Interviewer: The target is a NIPSNAP domain-containing protein from Paenibacillus, possibly just one domain of it: MEIKVFIEYKIISEKRDMFMQLLPDLKQNAAEHGGREYKIYEGTDQPNLIVEEFLLQDIERYQMIKAERLNPDSPFWSKHHEHIAGGADKLHIWAFKALE

The starting binder is a nanobody: EVQLQASGGGLVQAGGSLRLSCAASGRTDGIFYMAWFRQAPGKEREFVTAINPYGDLTSYTDSVKGRFTISRDNAKNTVYLEMNSLKPEDTAVYYCATLGGFLLREVRNEKNLNYWGQGTQVTVSS

The predicted pose of the binder on its target:
Amino acid sequence: MEIKVFIEYKIISEKRDMFMQLLPDLKQNAAEHGGREYKIYEGTDQPNLIVEEFLLQDIERYQMIKAERLNPDSPFWSKHHEHIAGGADKLHIWAFKALE
Amino acid sequence: EVQLQASGGGLVQAGGSLRLSCAASGRTDGIFYMAWFRQAPGKEREFVTAINPYGDLTSYTDSVKGRFTISRDNAKNTVYLEMNSLKPEDTAVYYCATLGGFLLREVRNEKNLNYWGQGTQVTVSS
């Protein structure tokens, strides 16, 4: 049963251009976890509010990518956290099952 | 604090086969990508192969493609390297390493890998 993953954070305005350079790698990372239909958005009501979404095949993959994204020992993910206003504590990750 | 134990090396004739194991212990909740590197006498350590957390995405250096197969058993926190059609140039100390990785291509760079095993010697005689 497929799971819809959402990842939400607000980026630090001064680091926006550097954050934008990470986008291809964020997409590739989701794909390496088996993610499909990856999309990334910025809020229209909240500048620099970022939402990533994609489908995963099961909850096990969701738990693995969630643990990876929050891993402070990862050079890339710790760098990604530095772009987030409030750091890793403000990196919000959820998964949802479709009701239909 | 992850500890990696590589084993399974030995002496083998050219054309022979060996299976290496890398068992992880300690704090294993941070082991997402695993890689094998090797270092021949007098040479720099080089990337051999890597595997993603699920075992369904792998990368190999060109010289071992078709001969080596990486796999993993996550229930045992163990990664395997099946080496077939061995050549004298495969002679090296083989090291396993891990990182809470980001992309498979990133584990090809040894500077991105935080935890290393002590290595196991593979010697291939002609």

Where do they meet?

Designer: On a largely helical surface. The nanobody's CDR3 lies against the target's Asp25, Gln28, Asn29, Glu32, Phe76 and Trp77. CDR2 meets Glu32, His33, Arg61 and Met64, while CDR1 and CDR3 both reach a target loop running from Asn71 to Ser74. Numbering is sequential along each chain, rather than by an antibody scheme. All the structures and binding effects here are computed, not measured.

Interviewer: The binder's Leu103, in CDR3, rests against the target's Asp25, Gln28, Asn29 and Glu32. Does binding survive L103I intact?

Designer: Yes, and it is predicted to improve, so the replacement stays. Isoleucine gives up Asp25 but keeps the others, and the binder's Asn114 now touches the target's Pro75. Branching nearer the backbone may suit this helix surface better.

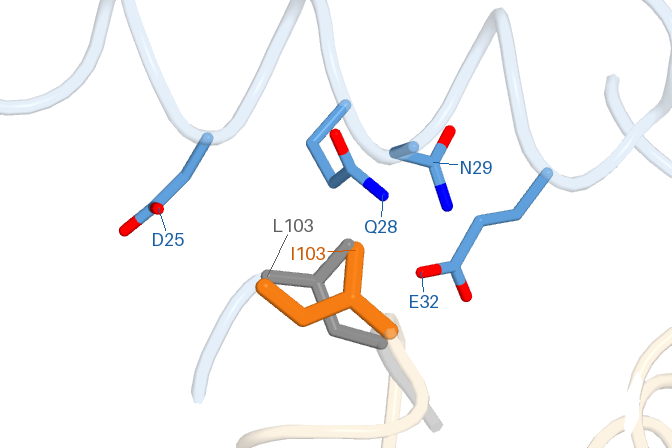
L103I beside target Asp25, Gln28, Asn29 and Glu32, with the old side chain gray, the new one orange and target residues blue. In every panel, a dashed line is a polar contact in that particular model; the discussion ignores those that don't recur across predictions.

Interviewer: In CDR2, Tyr54 hydrogen-bonds to the target's His33 and lies against His33, Arg61 and Met64. What happens with Y54F?

Designer: Predicted binding drops sharply. Phenylalanine keeps the packing but loses the hydrogen bond, which suggests the hydroxyl matters.

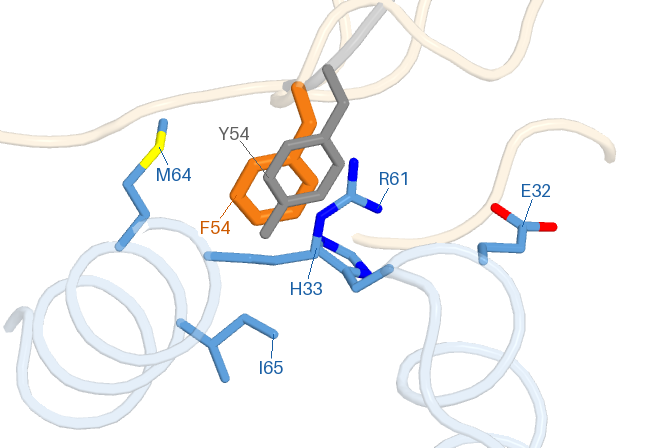
Y54F with target Glu32, His33, Arg61, Met64 and Ile65.

Interviewer: Its neighbour Pro53 only grazes the target's His33 and Met64. How does P53S rank against the best design so far?

Designer: Above it in predicted binding, so we keep it. Serine settles against Met64, and the binder's Phe32 gains contact with the target's Glu32 and His33. Removing proline's backbone restraint may let the loops seat better.

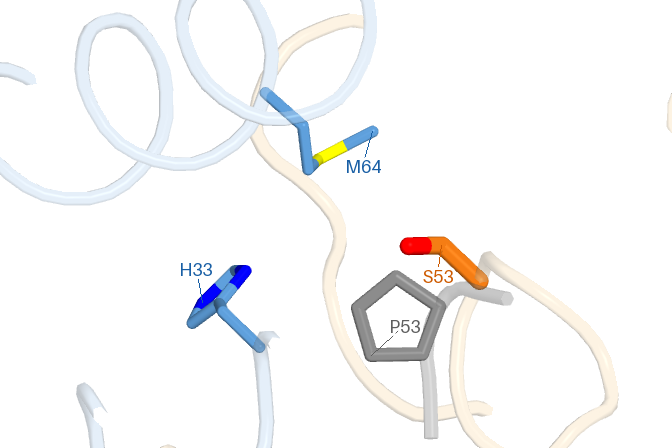
P53S with target His33 and Met64.

Interviewer: Ile103 now lies on the target's Gln28, Asn29 and Glu32. Characterise the outcome of I103F.

Designer: Severely impaired binding, by prediction. No reliable bound arrangement emerges, so I can only suspect that the ring is too bulky.

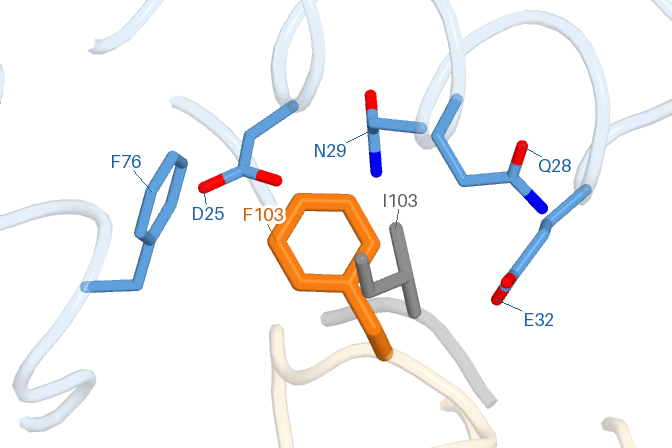
I103F with target Asp25, Gln28, Asn29, Glu32 and Phe76.

Interviewer: CDR3's Leu104 hydrogen-bonds to the target's Glu32 through its backbone. Should I worry about L104Y?

Designer: Yes, binding is predicted to worsen greatly. Where this candidate would sit is uncertain, so no contacts can explain the loss.

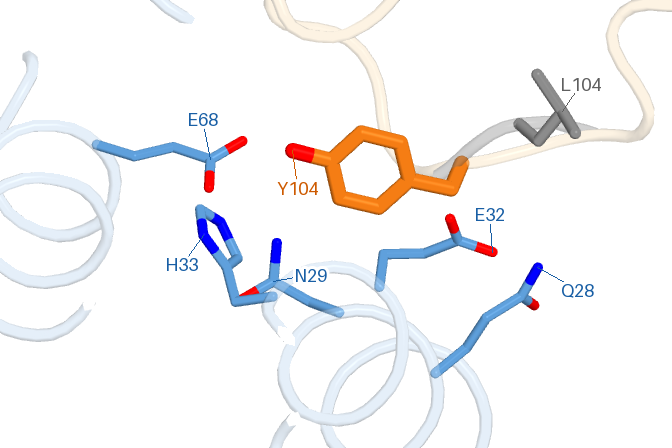
L104Y with target Gln28, Asn29, Glu32, His33 and Glu68.

Interviewer: Gly100, also in CDR3, just brushes the target's Ser74 and Pro75. Does binding hold up under G100S?

Designer: No, it weakens greatly in the model. Serine hydrogen-bonds to the target's Asn71 and, through its backbone, to Ser74, while the binder's Asn114 leaves Pro75. The new bonds may not repay the loss of glycine's compactness or backbone freedom.

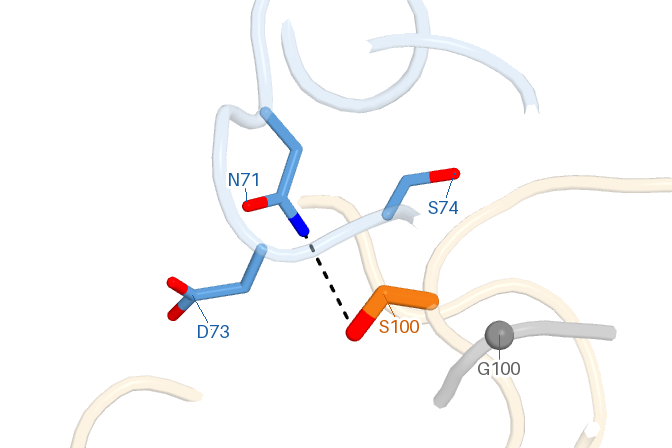
G100S with target Asn71, Asp73 and Ser74, the old binder laid onto the new pose.

Interviewer: Further along CDR3, Asn114 touches the target's Pro75 and hydrogen-bonds to the backbone of Asp73. What does N114D do?

Designer: Binding likely falls a long way. The hydrogen bond goes, Pro75 is hardly touched, and the binder's Arg27 loses its salt bridge to Asp73. Aspartate's side chain cannot donate a hydrogen bond as asparagine's does, and its charge probably repels Asp73.

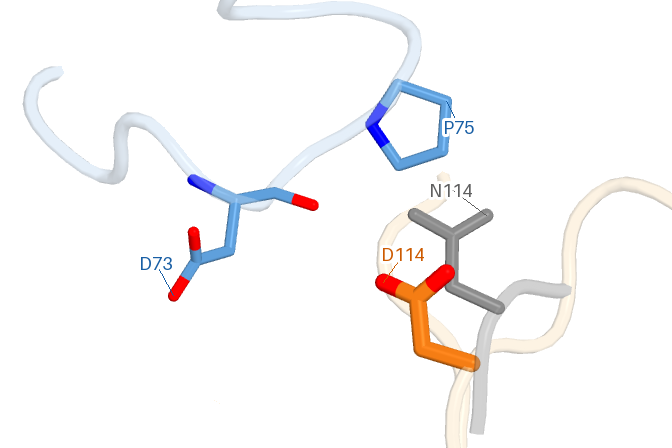
N114D with target Asp73 and Pro75.

Interviewer: CDR3's Phe102 sits against the target's Asp25, Asn29, Phe76 and Trp77, with a backbone hydrogen bond to Asn29. Where does F102I rank?

Designer: Far above the best design so far in predicted binding, and it is carried forward. Isoleucine keeps all those contacts. The binder's Gly30 also gains a backbone hydrogen bond to the target's Asn71, and its Leu99 meets Asp73. A smaller hydrophobic group may fill this spot while letting the nanobody settle against that loop.

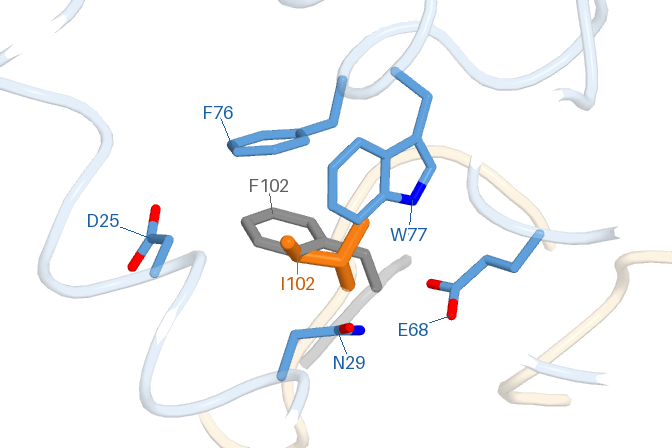
F102I with target Asp25, Asn29, Glu68, Phe76 and Trp77.

Interviewer: Back to Leu104 and its backbone bond to the target's Glu32. How would you describe L104V?

Designer: As impaired binding, in the prediction. Valine keeps that bond and adds packing on Glu32, but the link from the binder's Gly30 to the target's Asn71 disappears.

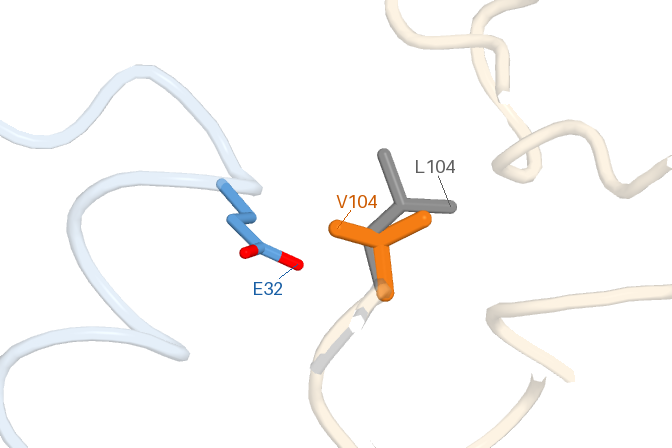
L104V with target Glu32.

Interviewer: And L104H, at that same leucine by Glu32? Is there cause for concern?

Designer: Yes, binding is expected to worsen. Again the backbone bond survives and Gly30's is lost. The local contacts don't explain why leucine beats tyrosine, valine and histidine; perhaps it supports the shape of CDR3.

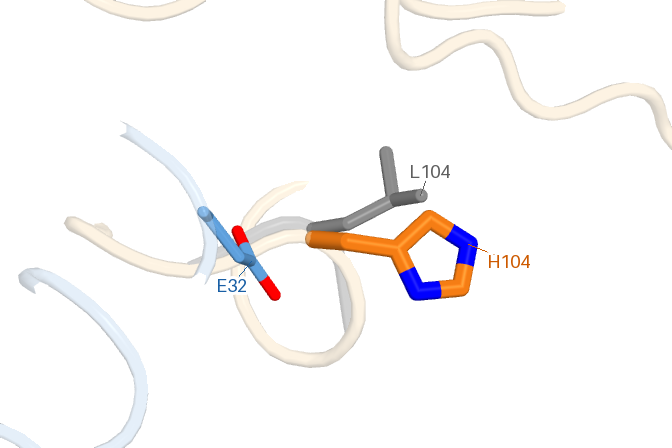
L104H with target Glu32.

Interviewer: In CDR2, Asn52 hydrogen-bonds to the backbone of the target's Glu32. Does binding withstand N52H?

Designer: No, the predicted loss is large. Histidine keeps that bond, packs against Glu32 and His33, and hydrogen-bonds to His33. However, the binder's Gly30, Phe32 and Ser53 lose their contacts with Asn71, Glu32 and Met64 respectively. The larger ring may push the neighbouring loops out of position.

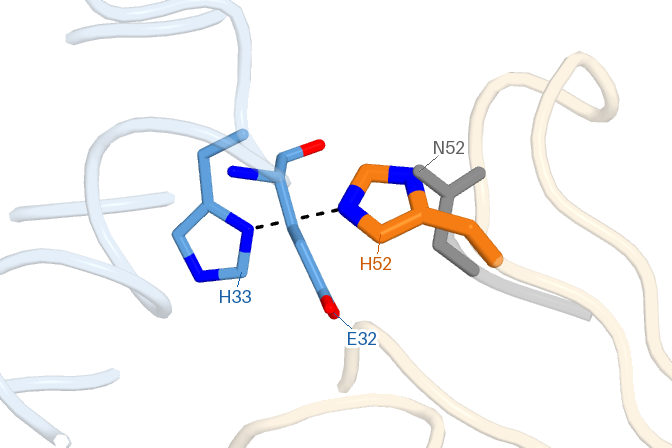
N52H with target Glu32 and His33.

Interviewer: Ile103 still touches the target's Gln28, Asn29 and Glu32. What happens with I103F now that Ile102 is beside it?

Designer: Predicted binding again falls steeply. This time there is a pose to inspect: the ring leaves Glu32 and reaches Asp25 and Phe76, while the binder's Ile102 loses Asp25 and Asn29, hydrogen bond included. Phenylalanine appears to crowd out its neighbour.

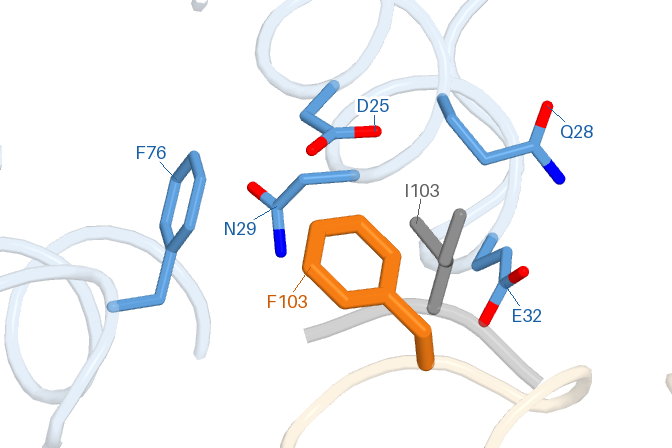
I103F with target Asp25, Gln28, Asn29, Glu32 and Phe76.

Interviewer: The binder's Asp29, in CDR1, skims the target's Ala67 and Asn71. Where would you place D29Q?

Designer: Level with the best design so far in predicted binding, so aspartate stays. Glutamine makes a backbone hydrogen bond to Asn71 without evident benefit. This side chain probably contributes little.

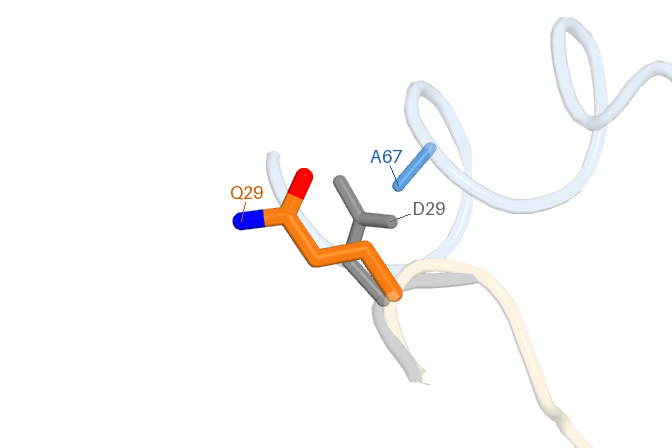
D29Q with target Ala67.

Interviewer: The binder's Ser53 rests on the target's Met64. What is the verdict on S53Y?

Designer: Essentially unchanged binding, as computed, and serine remains. Tyrosine also rests on Met64. That such different side chains do equally well fits the idea that the earlier gain came from removing proline.

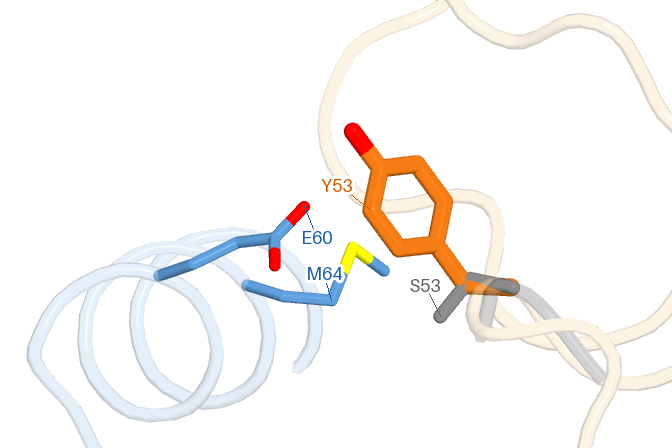
S53Y with target Glu60 and Met64.

Interviewer: The binder's Gly100 now lightly touches the target's Ser74, Pro75 and Phe76. Might G100A damage binding?

Designer: Yes, severely, according to the prediction. Alanine makes no lasting target contact, and Gly30 loses its bond to the target's Asn71. Taken with serine, this suggests the position needs glycine's flexibility or lack of bulk.

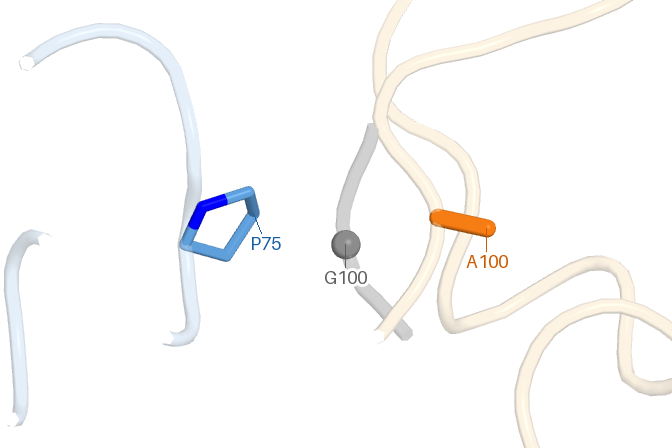
G100A with target Pro75.

Interviewer: CDR1's Ile31 has only glancing contact with the target's Met64. Does binding come through I31Y intact?

Designer: No, modelled binding is much weaker. Tyrosine just grazes Asn71, and the binder's Asp29 moves against Ala67. Those contacts don't account for the drop, though isoleucine might help hold CDR1 in shape.

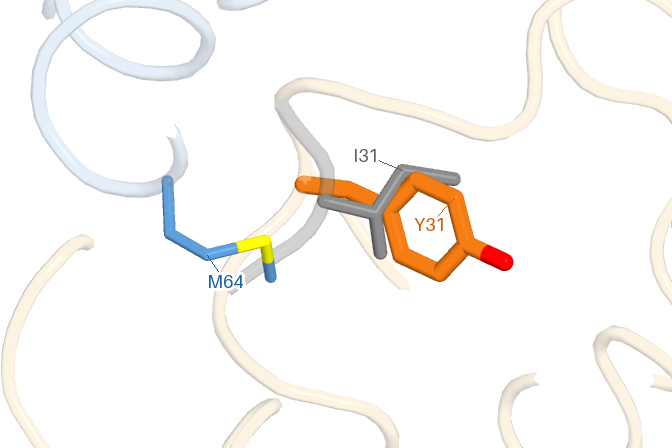
I31Y with target Met64.

Interviewer: Return to Tyr54, with its bond to the target's His33 and its packing on His33, Arg61 and Met64. What follows from Y54Q?

Designer: Binding likely goes down. Glutamine keeps only Arg61, and the binder's Tyr115 loses the target's Asp73. Neither replacement here preserves the His33 bond, which may be why both fall short. The contacts don't say why glutamine seems to cost less than phenylalanine.

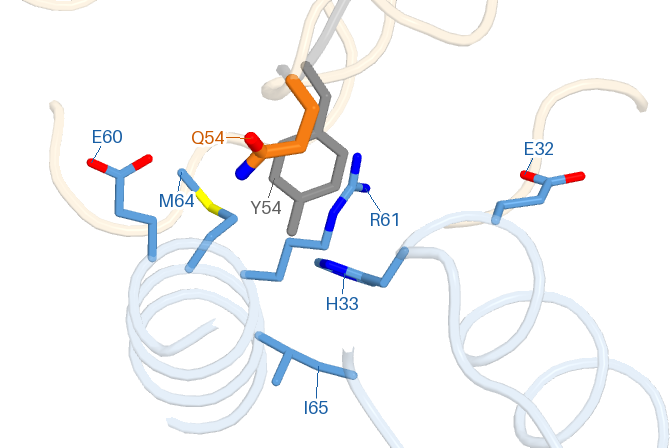
Y54Q with target Glu32, His33, Glu60, Arg61, Met64 and Ile65.

Interviewer: CDR1's Gly30 makes that backbone hydrogen bond to the target's Asn71. How does G30D compare with the best design so far?

Designer: Far below it in predicted binding. Aspartate touches Ala67 and Asn71 and hydrogen-bonds to Asn71, but the binder's Arg27 and Leu99 lose their salt bridge and packing with Asp73. Added bulk and negative charge near this acidic loop are plausible causes.

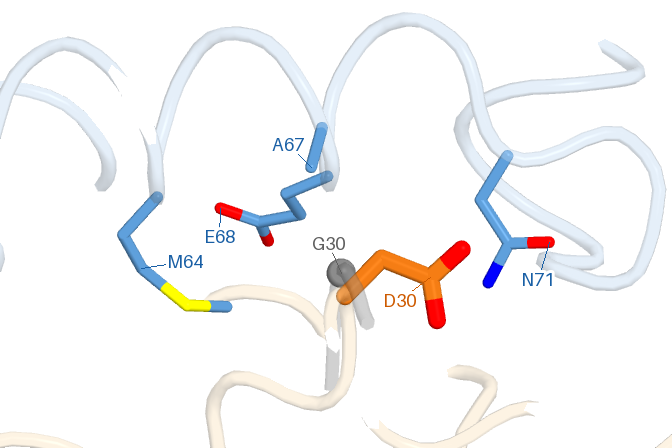
G30D with target Met64, Ala67, Glu68 and Asn71.

Interviewer: Which design comes out best overall?

Designer: The one combining L103I, P53S and F102I, which has a confidently modelled interface and is predicted to bind far better than the start: EVQLQASGGGLVQAGGSLRLSCAASGRTDGIFYMAWFRQAPGKEREFVTAINSYGDLTSYTDSVKGRFTISRDNAKNTVYLEMNSLKPEDTAVYYCATLGGIILREVRNEKNLNYWGQGTQVTVSS

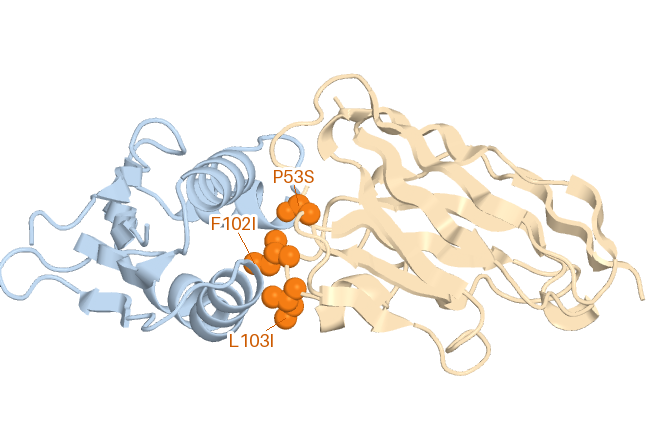
The final complex, with the target pale blue, the binder pale orange and the side chains that differ from the start as orange spheres.

Interviewer: So what does this target want from a binder?

Designer: The predictions favor compact, branched hydrophobic side chains at binder positions 102 and 103. Isoleucine beats phenylalanine at both, covering the target's surface from Asp25 to Glu32 and, at 102, Phe76 and Trp77. Next door, leucine is preferred at 104, whose backbone bonds to Glu32.

In CDR2, they favor a small amide at 52 for the Glu32 backbone, serine or tyrosine over proline at 53, and tyrosine at 54, whose hydroxyl reaches His33 while its ring lies on Arg61 and Met64. The binder's Tyr33 hydrogen bond to Glu32 and its salt bridges, Arg27 to Asp73 and Asp56 to Arg61, are present in both the starting and final designs, though no replacement tests those positions directly.

Around the target's Asn71 to Ser74 loop, they favor glycine at binder positions 30 and 100, isoleucine at 31 and neutral asparagine at 114. Avoid new negative charge near Asp73, and be wary of larger side chains that gain contacts of their own while displacing their neighbours'.